# Antibody Fv substitutions against a SKP1 POZ domain protein

## Target and site

The target is a SKP1 component POZ domain-containing protein from *Carpinus fangiana*, and the sequence used may represent just one domain.

Target sequence: MSTKSSLKKITLKSSDGEVFKVDKAIALESPTIKHMIKEDCVDNVIYIPNVSSKILAKVIKYCKKHVKAQSTNPEERTSDDDLSAWA

The binder is an antibody Fv. Starting sequences: VH: QVQLVQSGPEVKKPGASVKVSCKASGYTVTDSVISWVRQAPGQGLEWLGWILFDNRLTNYAQKFQGRVTMTTDTSTSTASMELRSLRSDDTAVYYCARNMDYEEDEGVEILRFRFDPWGQGTLVTVSS VL: DIQMTQSPVSLSASVGDRVTITCRASQSISSYLNWYQQKPGRAPKLLIYYASTLQTGGPSRFSGRGSETEFSLTISSLQPEDFATYYCQQGGSNPVTFGQGTKLEIK

Co-folded model of the target and the binder:
């Protein structure tokens, strides 16, 4: 039986109402989300103003890429830097 | 067996409020989402909103924003929907429905919407 | 909001017929489309999810196809218990939206 624990996940709601539950390690790759976790997080929920679900999905994908790259002794990748300006 | 059992029918006058309850059983409610959907006589299905059971995050259809409030009580496994300032065109059968559909991708879960099961429905009649 | 348009709105058919109902989305919903069956006086019942996956316990004569914006539900050999109203529903984004329904009647 493989049961997923919801510990260490942050619930993000985009401006258009999509819900993402994201491992905290991934969420912390975004400095903006990291600050929101410290200041605004109630019941592990953060509302993301003015960011659509399509943009938020790309930000999360970028954050996942950076977490994985750091865990495998990563090289810097700059091709996605536009999304990192928001992250 | 997973079941959603709703409160009984209601008769209300215009301007009143109604609260419909939905008791869940047969599964662990904390990871589930409850949606509310209504159906006017002879009409199709109209979504009102959803609530996450554990943290009470809500999303209401714009048409009902300001008139609807959804709540949960984890200790009784009950979701409730209150619709205020009732009009005759609010006459409908109101359903609760369970959603547990998350798309998972390596540490990210994205809420999707697939309803199973549905409650039996609660007829709300609004008339003078 | 993503509009879901079903065709036809109403359909008469005989037992044994092959029936196809279509559902179109106003923008891409990938494969996040569900089908529900509703009999008079009863709650809707999940029949197909993710465009083509038959719900556990559902009859194998039901199949779903499609992706992006165009989807269909097919009943390969209509049975008496299949006379009902069928709804499609997109499950990929908020707000949740349904098609207007297709009423399948006995001929």
């Amino acid at each position: 039986m493989s049961t997923k624990s919801s510990l260490k996940k942050i619930t993000l709601k985009s401006s258009d109402g999509e819900v993402f539950k994201v491992d905290k390690a991934i969420a912390l790759e975004s400095p903006t989300i990291k600050h929101m976790i410290k200041e605004d997080c109630v019941d592990n929920v953060i509302y993301i103003p003015n960011v659509s679900s399509k943009i938020l999905a790309k930000v999360i994908k970028y954050c996942k890429k950076h977490v994985k790259a750091q865990s495998t002794n990563p090289e810097e990748r700059t091709s996605d830097d536009d999304l990192s300006a928001w992250a | 067996q997973v079941q959603l059992v709703q409160s009984g029918p209601e008769v209300k006058k215009p301007g009143a409020s109604v609260k419909v309850s939905c008791k869940a059983s047969g599964y662990t409610v904390t990871d589930s989402v409850i949606s509310w959907v209504r159906q006017a006589p002879g009409q199709g299905l109209e979504w009102l909103g959803w609530i996450l059971f554990d943290n009470r995050l809500t999303n209401y259809a714009q048409k009902f924003q300001g008139r609807v409030t959804m709540t949960t009580d984890t200790s009784t496994s009950t979701a409730s929907m209150e619709l205020r300032s009732l009009r005759s065109d609010d006459t409908a059968v109101y359903y609760c429905a369970r959603n547990m559909d998350y798309e998972e991708d390596e540490g990210v879960e994205i809420l999707r919407f697939r309803f199973d099961p549905w409650g039996q429905g609660t007829l709300v009649t609004v008339s003078s | 909001d993503i509009q879901m348009t079903q065709s036809p709105v109403s359909l008469s058919a005989s037992v044994g017929d092959r029936v196809t109902i279509t559902c179109r989305a106003s923008q891409s919903i990938s494969s996040y489309l569900n089908w529900y069956q509703q009999k008079p006086g009863r709650a809707p019942k999940l029949l197909i999810y993710y465009a083509s996956t038959l719900q556990t316990g559902g009859p194998s004569r039901f199949s779903g196809r499609g992706s992006e914006t165009e989807f269909s539900l097919t009943i390969s050999s209509l049975q008496p218990e299949d006379f009902a109203t069928y709804y499609c529903q997109q499950g990929g984004s908020n707000p949740v939206t349904f098609g207007q329904g297709t009423k399948l009647e006995i001929k």

The site centers on a target strand running from Gly17 to Asp23. Beside it lie the strand residues Lys9, Thr11, Lys13, Val45 and Tyr47, and a helical surface that includes Ile60 and Lys64. Binder residues carry the prefix H: (heavy chain) or L: (light chain), while target residues have none. Numbering is sequential along each chain rather than following an antibody scheme.

In the starting design, CDR-H3 runs along the central strand, with backbone hydrogen bonds from H:Gly107, H:Glu109 and H:Leu111 to Asp23, Lys21 and Val19, respectively. CDR-H2 covers the neighboring strands, and CDR-L3 reaches Gly17.

All structures and binding outcomes here are computed, not measured. Each trial modifies the baseline, meaning the best design so far, and is compared with it.

## Trial 1: H:Ile110 to Arg

Replacing H:Ile110 with Arg leaves predicted binding essentially unchanged. Both side chains lie against Phe20 from this CDR-H3 position, so the aliphatic stem of arginine appears able to stand in for isoleucine. The baseline keeps Ile.

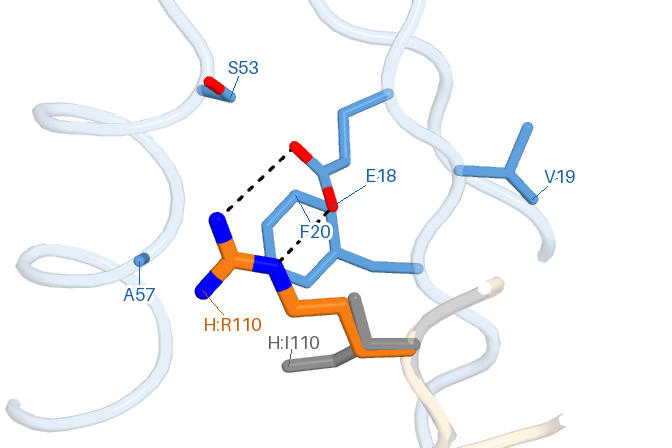
H:Ile110 to Arg near Glu18, Val19 and Phe20, with the old side chain in gray, the new one in orange and target residues in blue. Here and below, any dashes link polar atoms that lie close in one sampled model; some don't hold up in repeat predictions, and the text doesn't count them.

## Trial 2: H:Gly107 to Arg and L:Asn94 to Pro

With H:Gly107 changed to Arg and L:Asn94 to Pro, the Fv is far less likely to bind, by the model. In the baseline, the glycine backbone hydrogen-bonds to Lys9 and Asp23, and the asparagine bonds to the backbone of Gly17. The variant cannot be placed reliably on the target. Arginine may crowd a close approach and proline cannot donate a hydrogen bond, but their effects are not separable. Neither is kept.

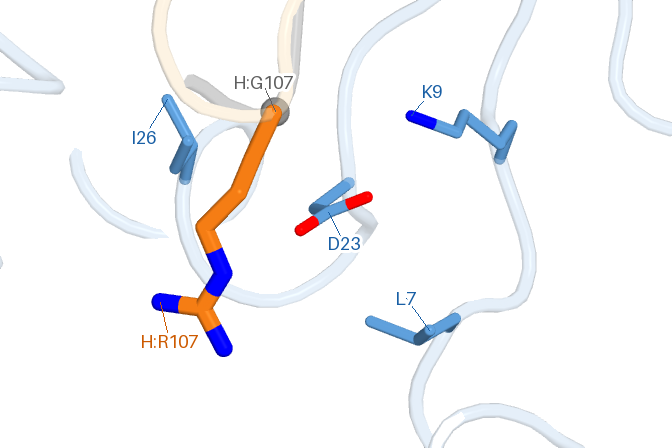
H:Gly107 to Arg, shown with Leu7, Lys9, Asp23 and Ile26.

## Trial 3: H:Tyr102 to Trp

The substitution of H:Tyr102 to Trp ranks level with the baseline. Tyrosine rests on Lys21 in this part of CDR-H3, and the larger indole also covers Val19. Meanwhile, Lys21 trades its salt bridge with H:Asp54 for one with H:Asp31, and H:Asp105 shifts from Lys64 to Lys61. The added packing brings no net advantage, and Tyr stays.

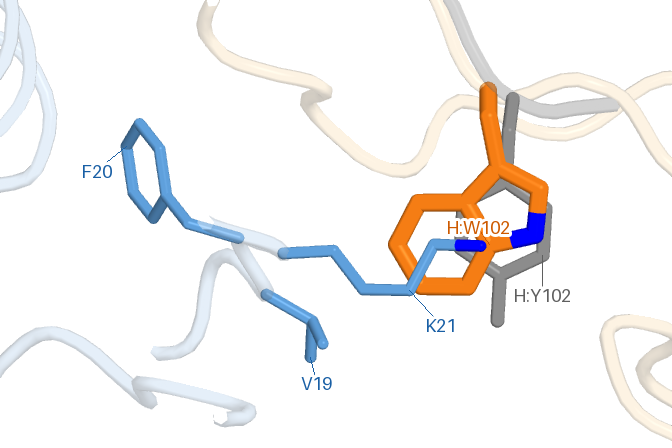
H:Tyr102 to Trp beside Val19, Phe20 and Lys21.

## Trial 4: H:Gly107 to Lys, H:Leu111 to Trp and L:Ser93 to Lys

Combining H:Gly107 to Lys, H:Leu111 to Trp and L:Ser93 to Lys sharply reduces predicted binding. The original leucine both pairs with the backbone of Val19 and packs against it, whereas the serine has no stable contact. No dependable complex emerges for the variant, which is dropped. As in trial 2, a long cation replaces glycine near Lys9, suggesting crowding or repulsion, although the bulky tryptophan or the light-chain lysine could also be responsible.

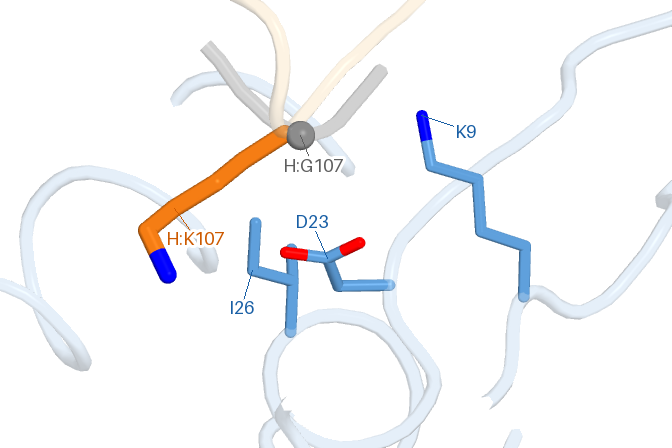
H:Gly107 to Lys, shown with Lys9, Asp23 and Ile26.

## Trial 5: H:Ile110 to Asp and L:Gly92 to Leu

A variant carrying H:Ile110 to Asp and L:Gly92 to Leu ranks far lower and is discarded. Its binding geometry is too uncertain to read. Aspartate lacks the nonpolar reach that Ile and Arg offer Phe20, and it brings negative charge near Glu18. Leucine adds bulk where the CDR-L3 glycine only grazes Glu18. Either could account for the loss.

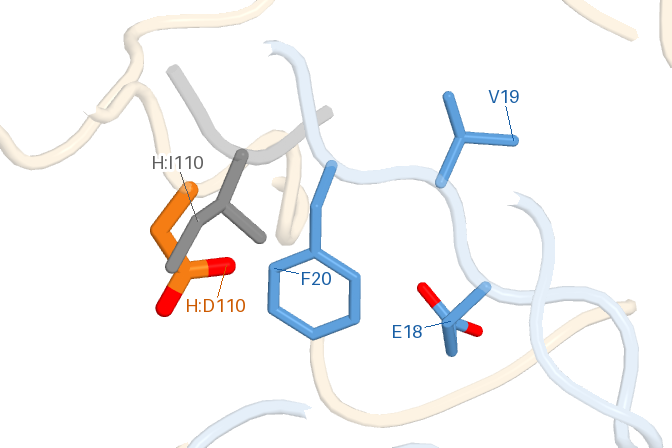
H:Ile110 to Asp near Glu18, Val19 and Phe20.

## Trial 6: H:Arg112 to Lys and L:Asn94 to Leu

Changing H:Arg112 to Lys and L:Asn94 to Leu gives an Fv that is predicted to bind more weakly. The arginine in CDR-H3 forms a salt bridge with Glu18, which the shorter lysine does not sustain. Leucine lies against Gly17 and Glu18 but cannot reproduce the asparagine's hydrogen bond. H:Trp50 gains a bond to Gly17, yet the net loss suggests that this end of the strand prefers its original polar partners. The baseline stands.

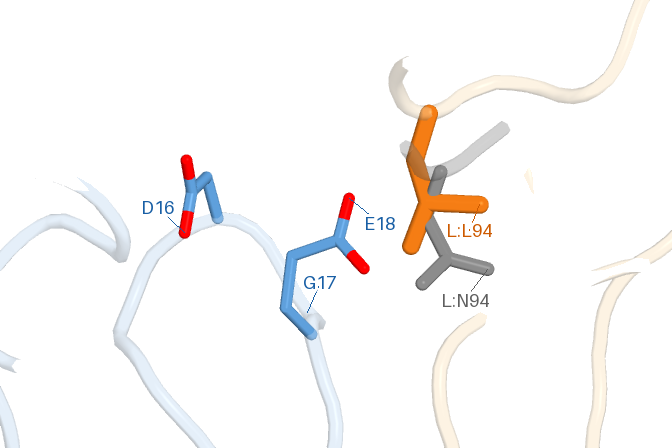
L:Asn94 to Leu beside Asp16, Gly17 and Glu18.

## Trial 7: H:Asp105 to Glu, H:Glu109 to Asp and L:Asn94 to Tyr

Together, H:Asp105 to Glu, H:Glu109 to Asp and L:Asn94 to Tyr underperform badly in silico. In the baseline, H:Asp105 forms a salt bridge with Lys64 and H:Glu109 lies against Lys9. The acidic swaps preserve charge but alter reach, while tyrosine places a large ring where asparagine meets Gly17. Without a trustworthy model of the complex, the cause remains open. None is retained.

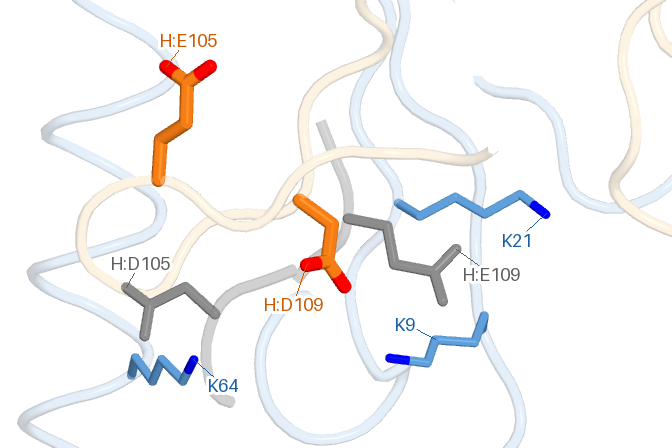
H:Glu109 to Asp and H:Asp105 to Glu, shown with Lys9, Lys21 and Lys64.

## Trial 8: H:Tyr102 to Trp and H:Phe113 to Tyr

Pairing H:Tyr102 to Trp with H:Phe113 to Tyr improves predicted binding. Tryptophan again spans Val19 and Lys21. The CDR-H3 phenylalanine had no lasting contact, but tyrosine's hydroxyl allows a hydrogen bond to Glu18. That glutamate also gains a bond from L:Asn94 and loses its salt bridge with H:Arg112, while H:Glu109 forms a salt bridge with Lys9.

Since tryptophan alone was neutral in trial 3, the tyrosine probably supplies the gain, by itself or in concert with it. Both enter the baseline.

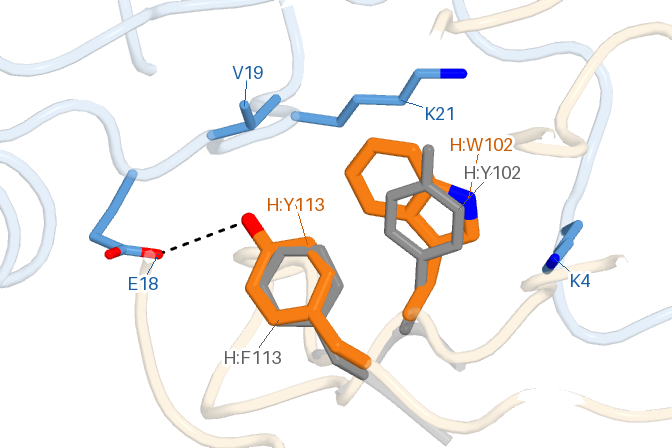
H:Tyr102 to Trp and H:Phe113 to Tyr, shown with Glu18, Val19 and Lys21.

## Trial 9: H:Leu57 to Phe and H:Val108 to Leu

The Fv with H:Leu57 to Phe and H:Val108 to Leu ranks lower. In CDR-H2, phenylalanine keeps leucine's contacts with Lys13 and Tyr47 and exchanges Val19 for Val45. In CDR-H3, leucine extends beyond valine's contact with Ile60 to Phe20, Val22 and Ala57. However, the hydrogen bonds from H:Thr58 to Lys13 and from H:Tyr113 to Glu18 disappear. The extra bulk may displace the loops, and both substitutions are set aside.

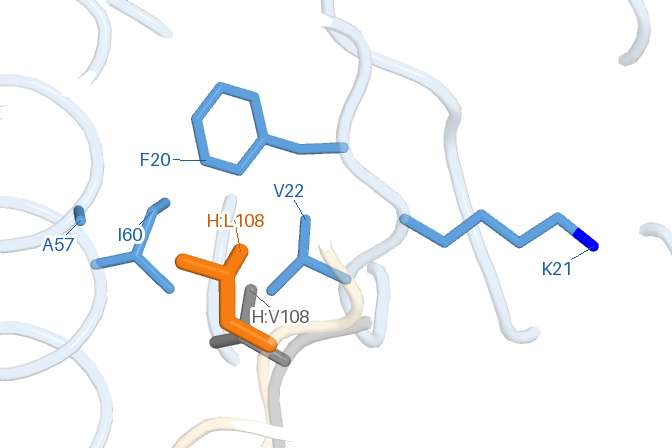
H:Val108 to Leu among Phe20, Val22, Ala57 and Ile60.

## Trial 10: H:Leu57 to Val

Shortening H:Leu57 to Val yields a design that is predicted to bind more tightly. Valine touches Lys13 and Val45, giving up leucine's contacts with Val19 and Tyr47, and H:Val108 regains its packing on Lys64. A compact, branched side chain may let the Fv settle more closely on these strands, although the contacts alone do not establish this. The substitution is carried forward.

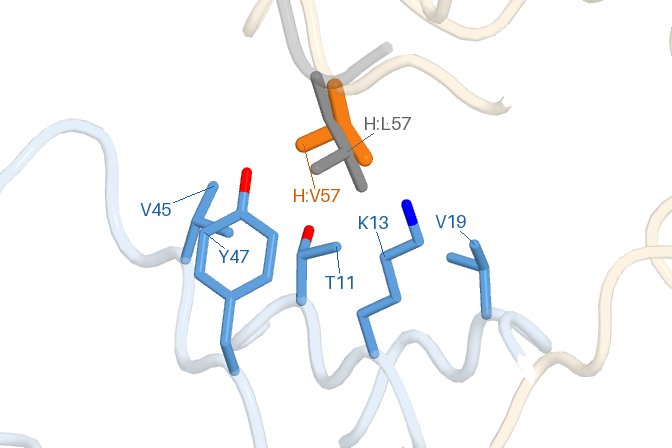
H:Leu57 to Val, shown with Lys13, Val19, Val45 and Tyr47.

## Trial 11: H:Asp105 to Glu, H:Leu111 to Ile and L:Ser93 to Asp

Introducing H:Asp105 to Glu, H:Leu111 to Ile and L:Ser93 to Asp greatly reduces predicted binding. The glutamate only brushes Lys64, losing aspartate's salt bridge and backbone hydrogen bond. Isoleucine still packs against Val19 but no longer pairs with its backbone. The new aspartate puts negative charge close to Glu18, which serine scarcely touched. Disrupted strand pairing and charge repulsion are both plausible causes, and the baseline is retained.

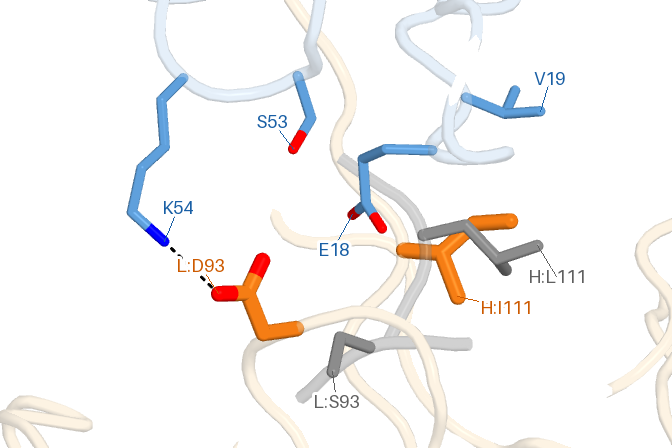
H:Leu111 to Ile and L:Ser93 to Asp near Glu18 and Val19.

## Trial 12: H:Glu109 to Asn

On changing H:Glu109 to Asn, predicted binding holds steady. The salt bridge and packing with Lys9 vanish, while the backbone bond to Lys21 persists. This suggests that the position contributes mainly through its main chain. Glu remains in the baseline.

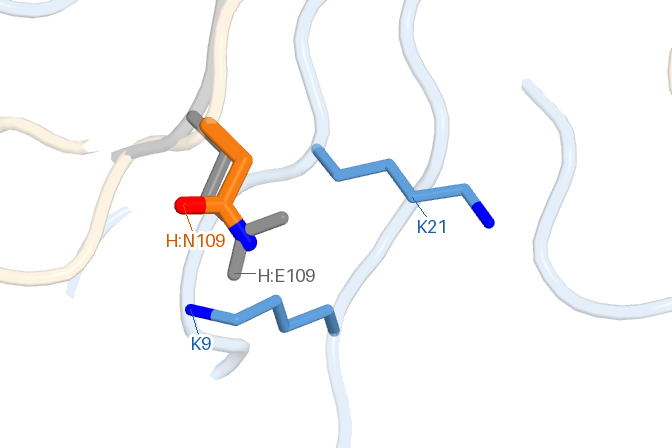
H:Glu109 to Asn beside Lys9 and Lys21.

## Trial 13: H:Glu109 to Ser, H:Ile110 to Arg and L:Thr53 to Ser

The combination of H:Glu109 to Ser, H:Ile110 to Arg and L:Thr53 to Ser outperforms the baseline in silico. H:Ser109 gives up Lys9 but preserves the backbone bond to Lys21. H:Arg110 retains isoleucine's packing on Phe20 and also lies against Glu18, where positive charge should be welcome. L:53, in CDR-L2, has no persistent target contact with either side chain.

Arginine alone was neutral on the starting design, so the gain may depend on its new surroundings and cannot be assigned to one substitution. All three are adopted.

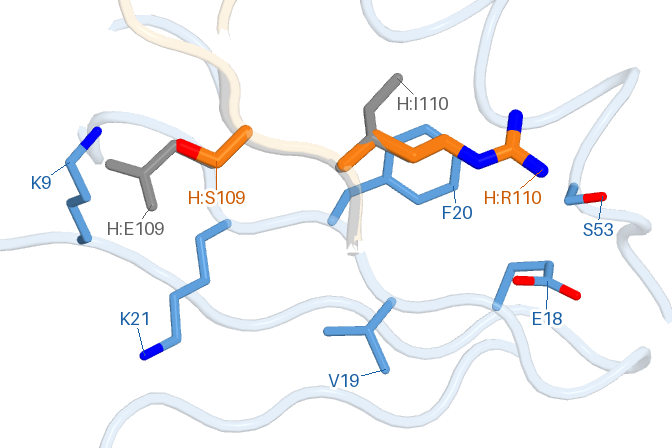
H:Glu109 to Ser and H:Ile110 to Arg, shown with Lys9, Glu18, Phe20 and Lys21.

## Trial 14: H:Asp54 to Ala

Trimming H:Asp54 to Ala makes no appreciable difference to predicted binding. The CDR-H2 aspartate forms a salt bridge with Lys21 in this baseline, whereas alanine makes no regular contact. The bridge appears dispensable, perhaps because exposed charges are well solvated without it. Asp is kept.

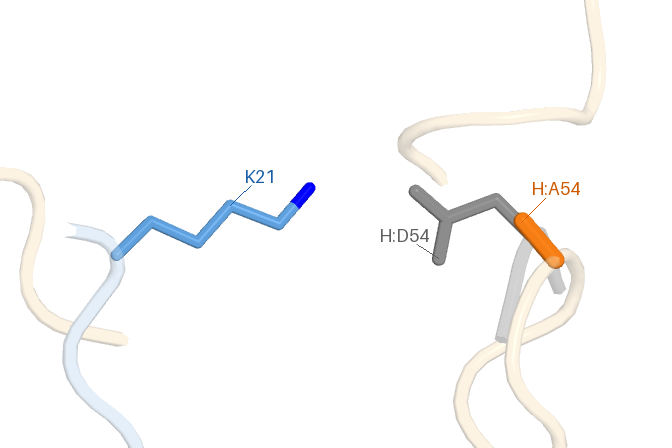
H:Asp54 to Ala opposite Lys21.

## Trial 15: H:Asp105 to Glu

On its own, H:Asp105 to Glu ranks about the same as the baseline. The longer acid maintains the salt bridge with Lys64, though the backbone hydrogen bond is lost. This tolerance points toward the accompanying substitutions in trials 7 and 11, with the caveat that those used earlier baselines. Asp stays in place.

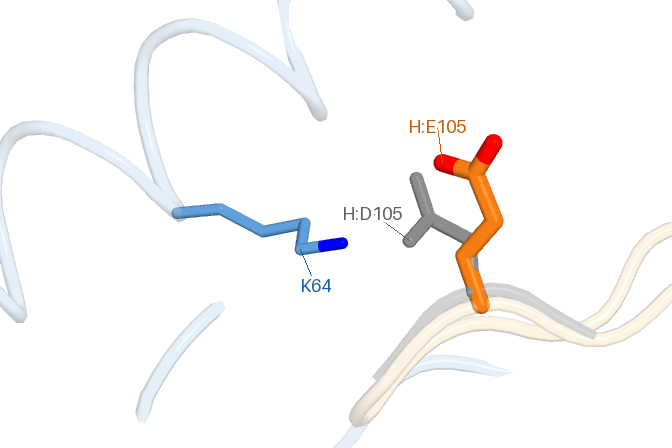
H:Asp105 to Glu opposite Lys64.

## Trial 16: H:Asp54 to Trp and H:Val108 to Ile

With H:Asp54 changed to Trp and H:Val108 to Ile, the Fv is less likely to bind, by the model. Tryptophan forfeits the Lys21 salt bridge and makes only glancing contact with Thr11, while the adjacent H:Asn55 loses its hold on Thr11 and Val45. Isoleucine keeps Ile60 and Lys64 but loses Val22. Because alanine at H:54 was tolerated, added bulk at either position is a likelier cause than the missing charge. Neither is adopted.

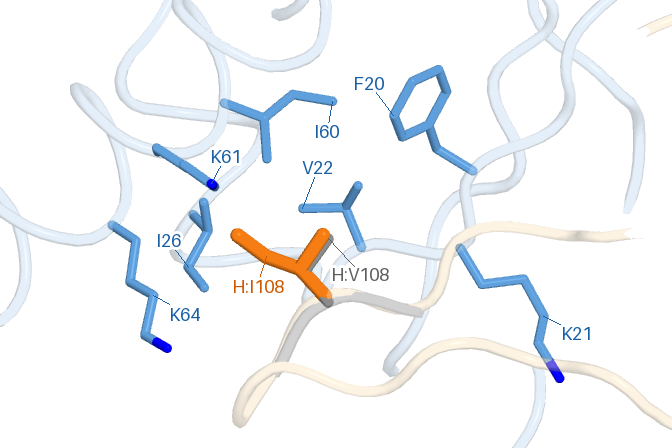
H:Val108 to Ile, shown with Val22, Ile60 and Lys64.

## Resulting design

The best design comes from trial 13. It carries H:Leu57 to Val, H:Tyr102 to Trp, H:Glu109 to Ser, H:Ile110 to Arg, H:Phe113 to Tyr and L:Thr53 to Ser. Its predicted binding is greatly improved over the start, and its interface is modelled with confidence.

Final sequences: VH: QVQLVQSGPEVKKPGASVKVSCKASGYTVTDSVISWVRQAPGQGLEWLGWILFDNRVTNYAQKFQGRVTMTTDTSTSTASMELRSLRSDDTAVYYCARNMDWEEDEGVSRLRYRFDPWGQGTLVTVSS VL: DIQMTQSPVSLSASVGDRVTITCRASQSISSYLNWYQQKPGRAPKLLIYYASSLQTGGPSRFSGRGSETEFSLTISSLQPEDFATYYCQQGGSNPVTFGQGTKLEIK

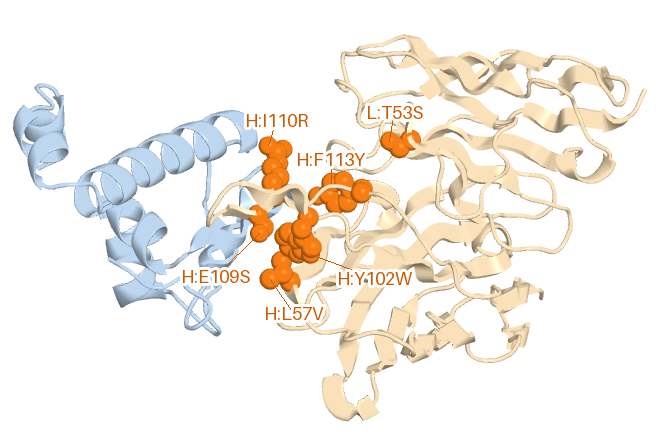
The whole final complex, with the target in pale blue, the binder in pale orange and side chains that differ from the start as orange spheres.

## What the predictions favor for this target

The predictions favor a CDR-H3 that pairs with the target's central strand through the backbones of H:107, H:109 and H:111. The best design keeps Gly at H:107 and Leu at H:111, and every variant replacing either ranks far lower, though always alongside other substitutions. A small, neutral side chain suffices at H:109.

Nonpolar contacts appear to reward fit over size. The preferred arrangement has Val at H:57 against Val45, Val at H:108 against Val22, Ile60 and Lys64, and aromatic rings at H:50 and H:102 over Val19. H:110 suits a side chain with enough aliphatic length to cover Phe20, such as Ile or Arg.

Around Gly17 and Glu18, the model favors hydrogen-bond donors, namely Tyr at H:113 and Asn at L:94, with Arg nearby. Either acid at H:105 can serve Lys64, while the salt bridges to Lys9 and Lys21 appear optional.

The features to avoid, inferred from combined substitutions, are negative charge near Glu18, long cations at H:107, loss of the asparagine at L:94, and added bulk at H:54, H:57 or H:108.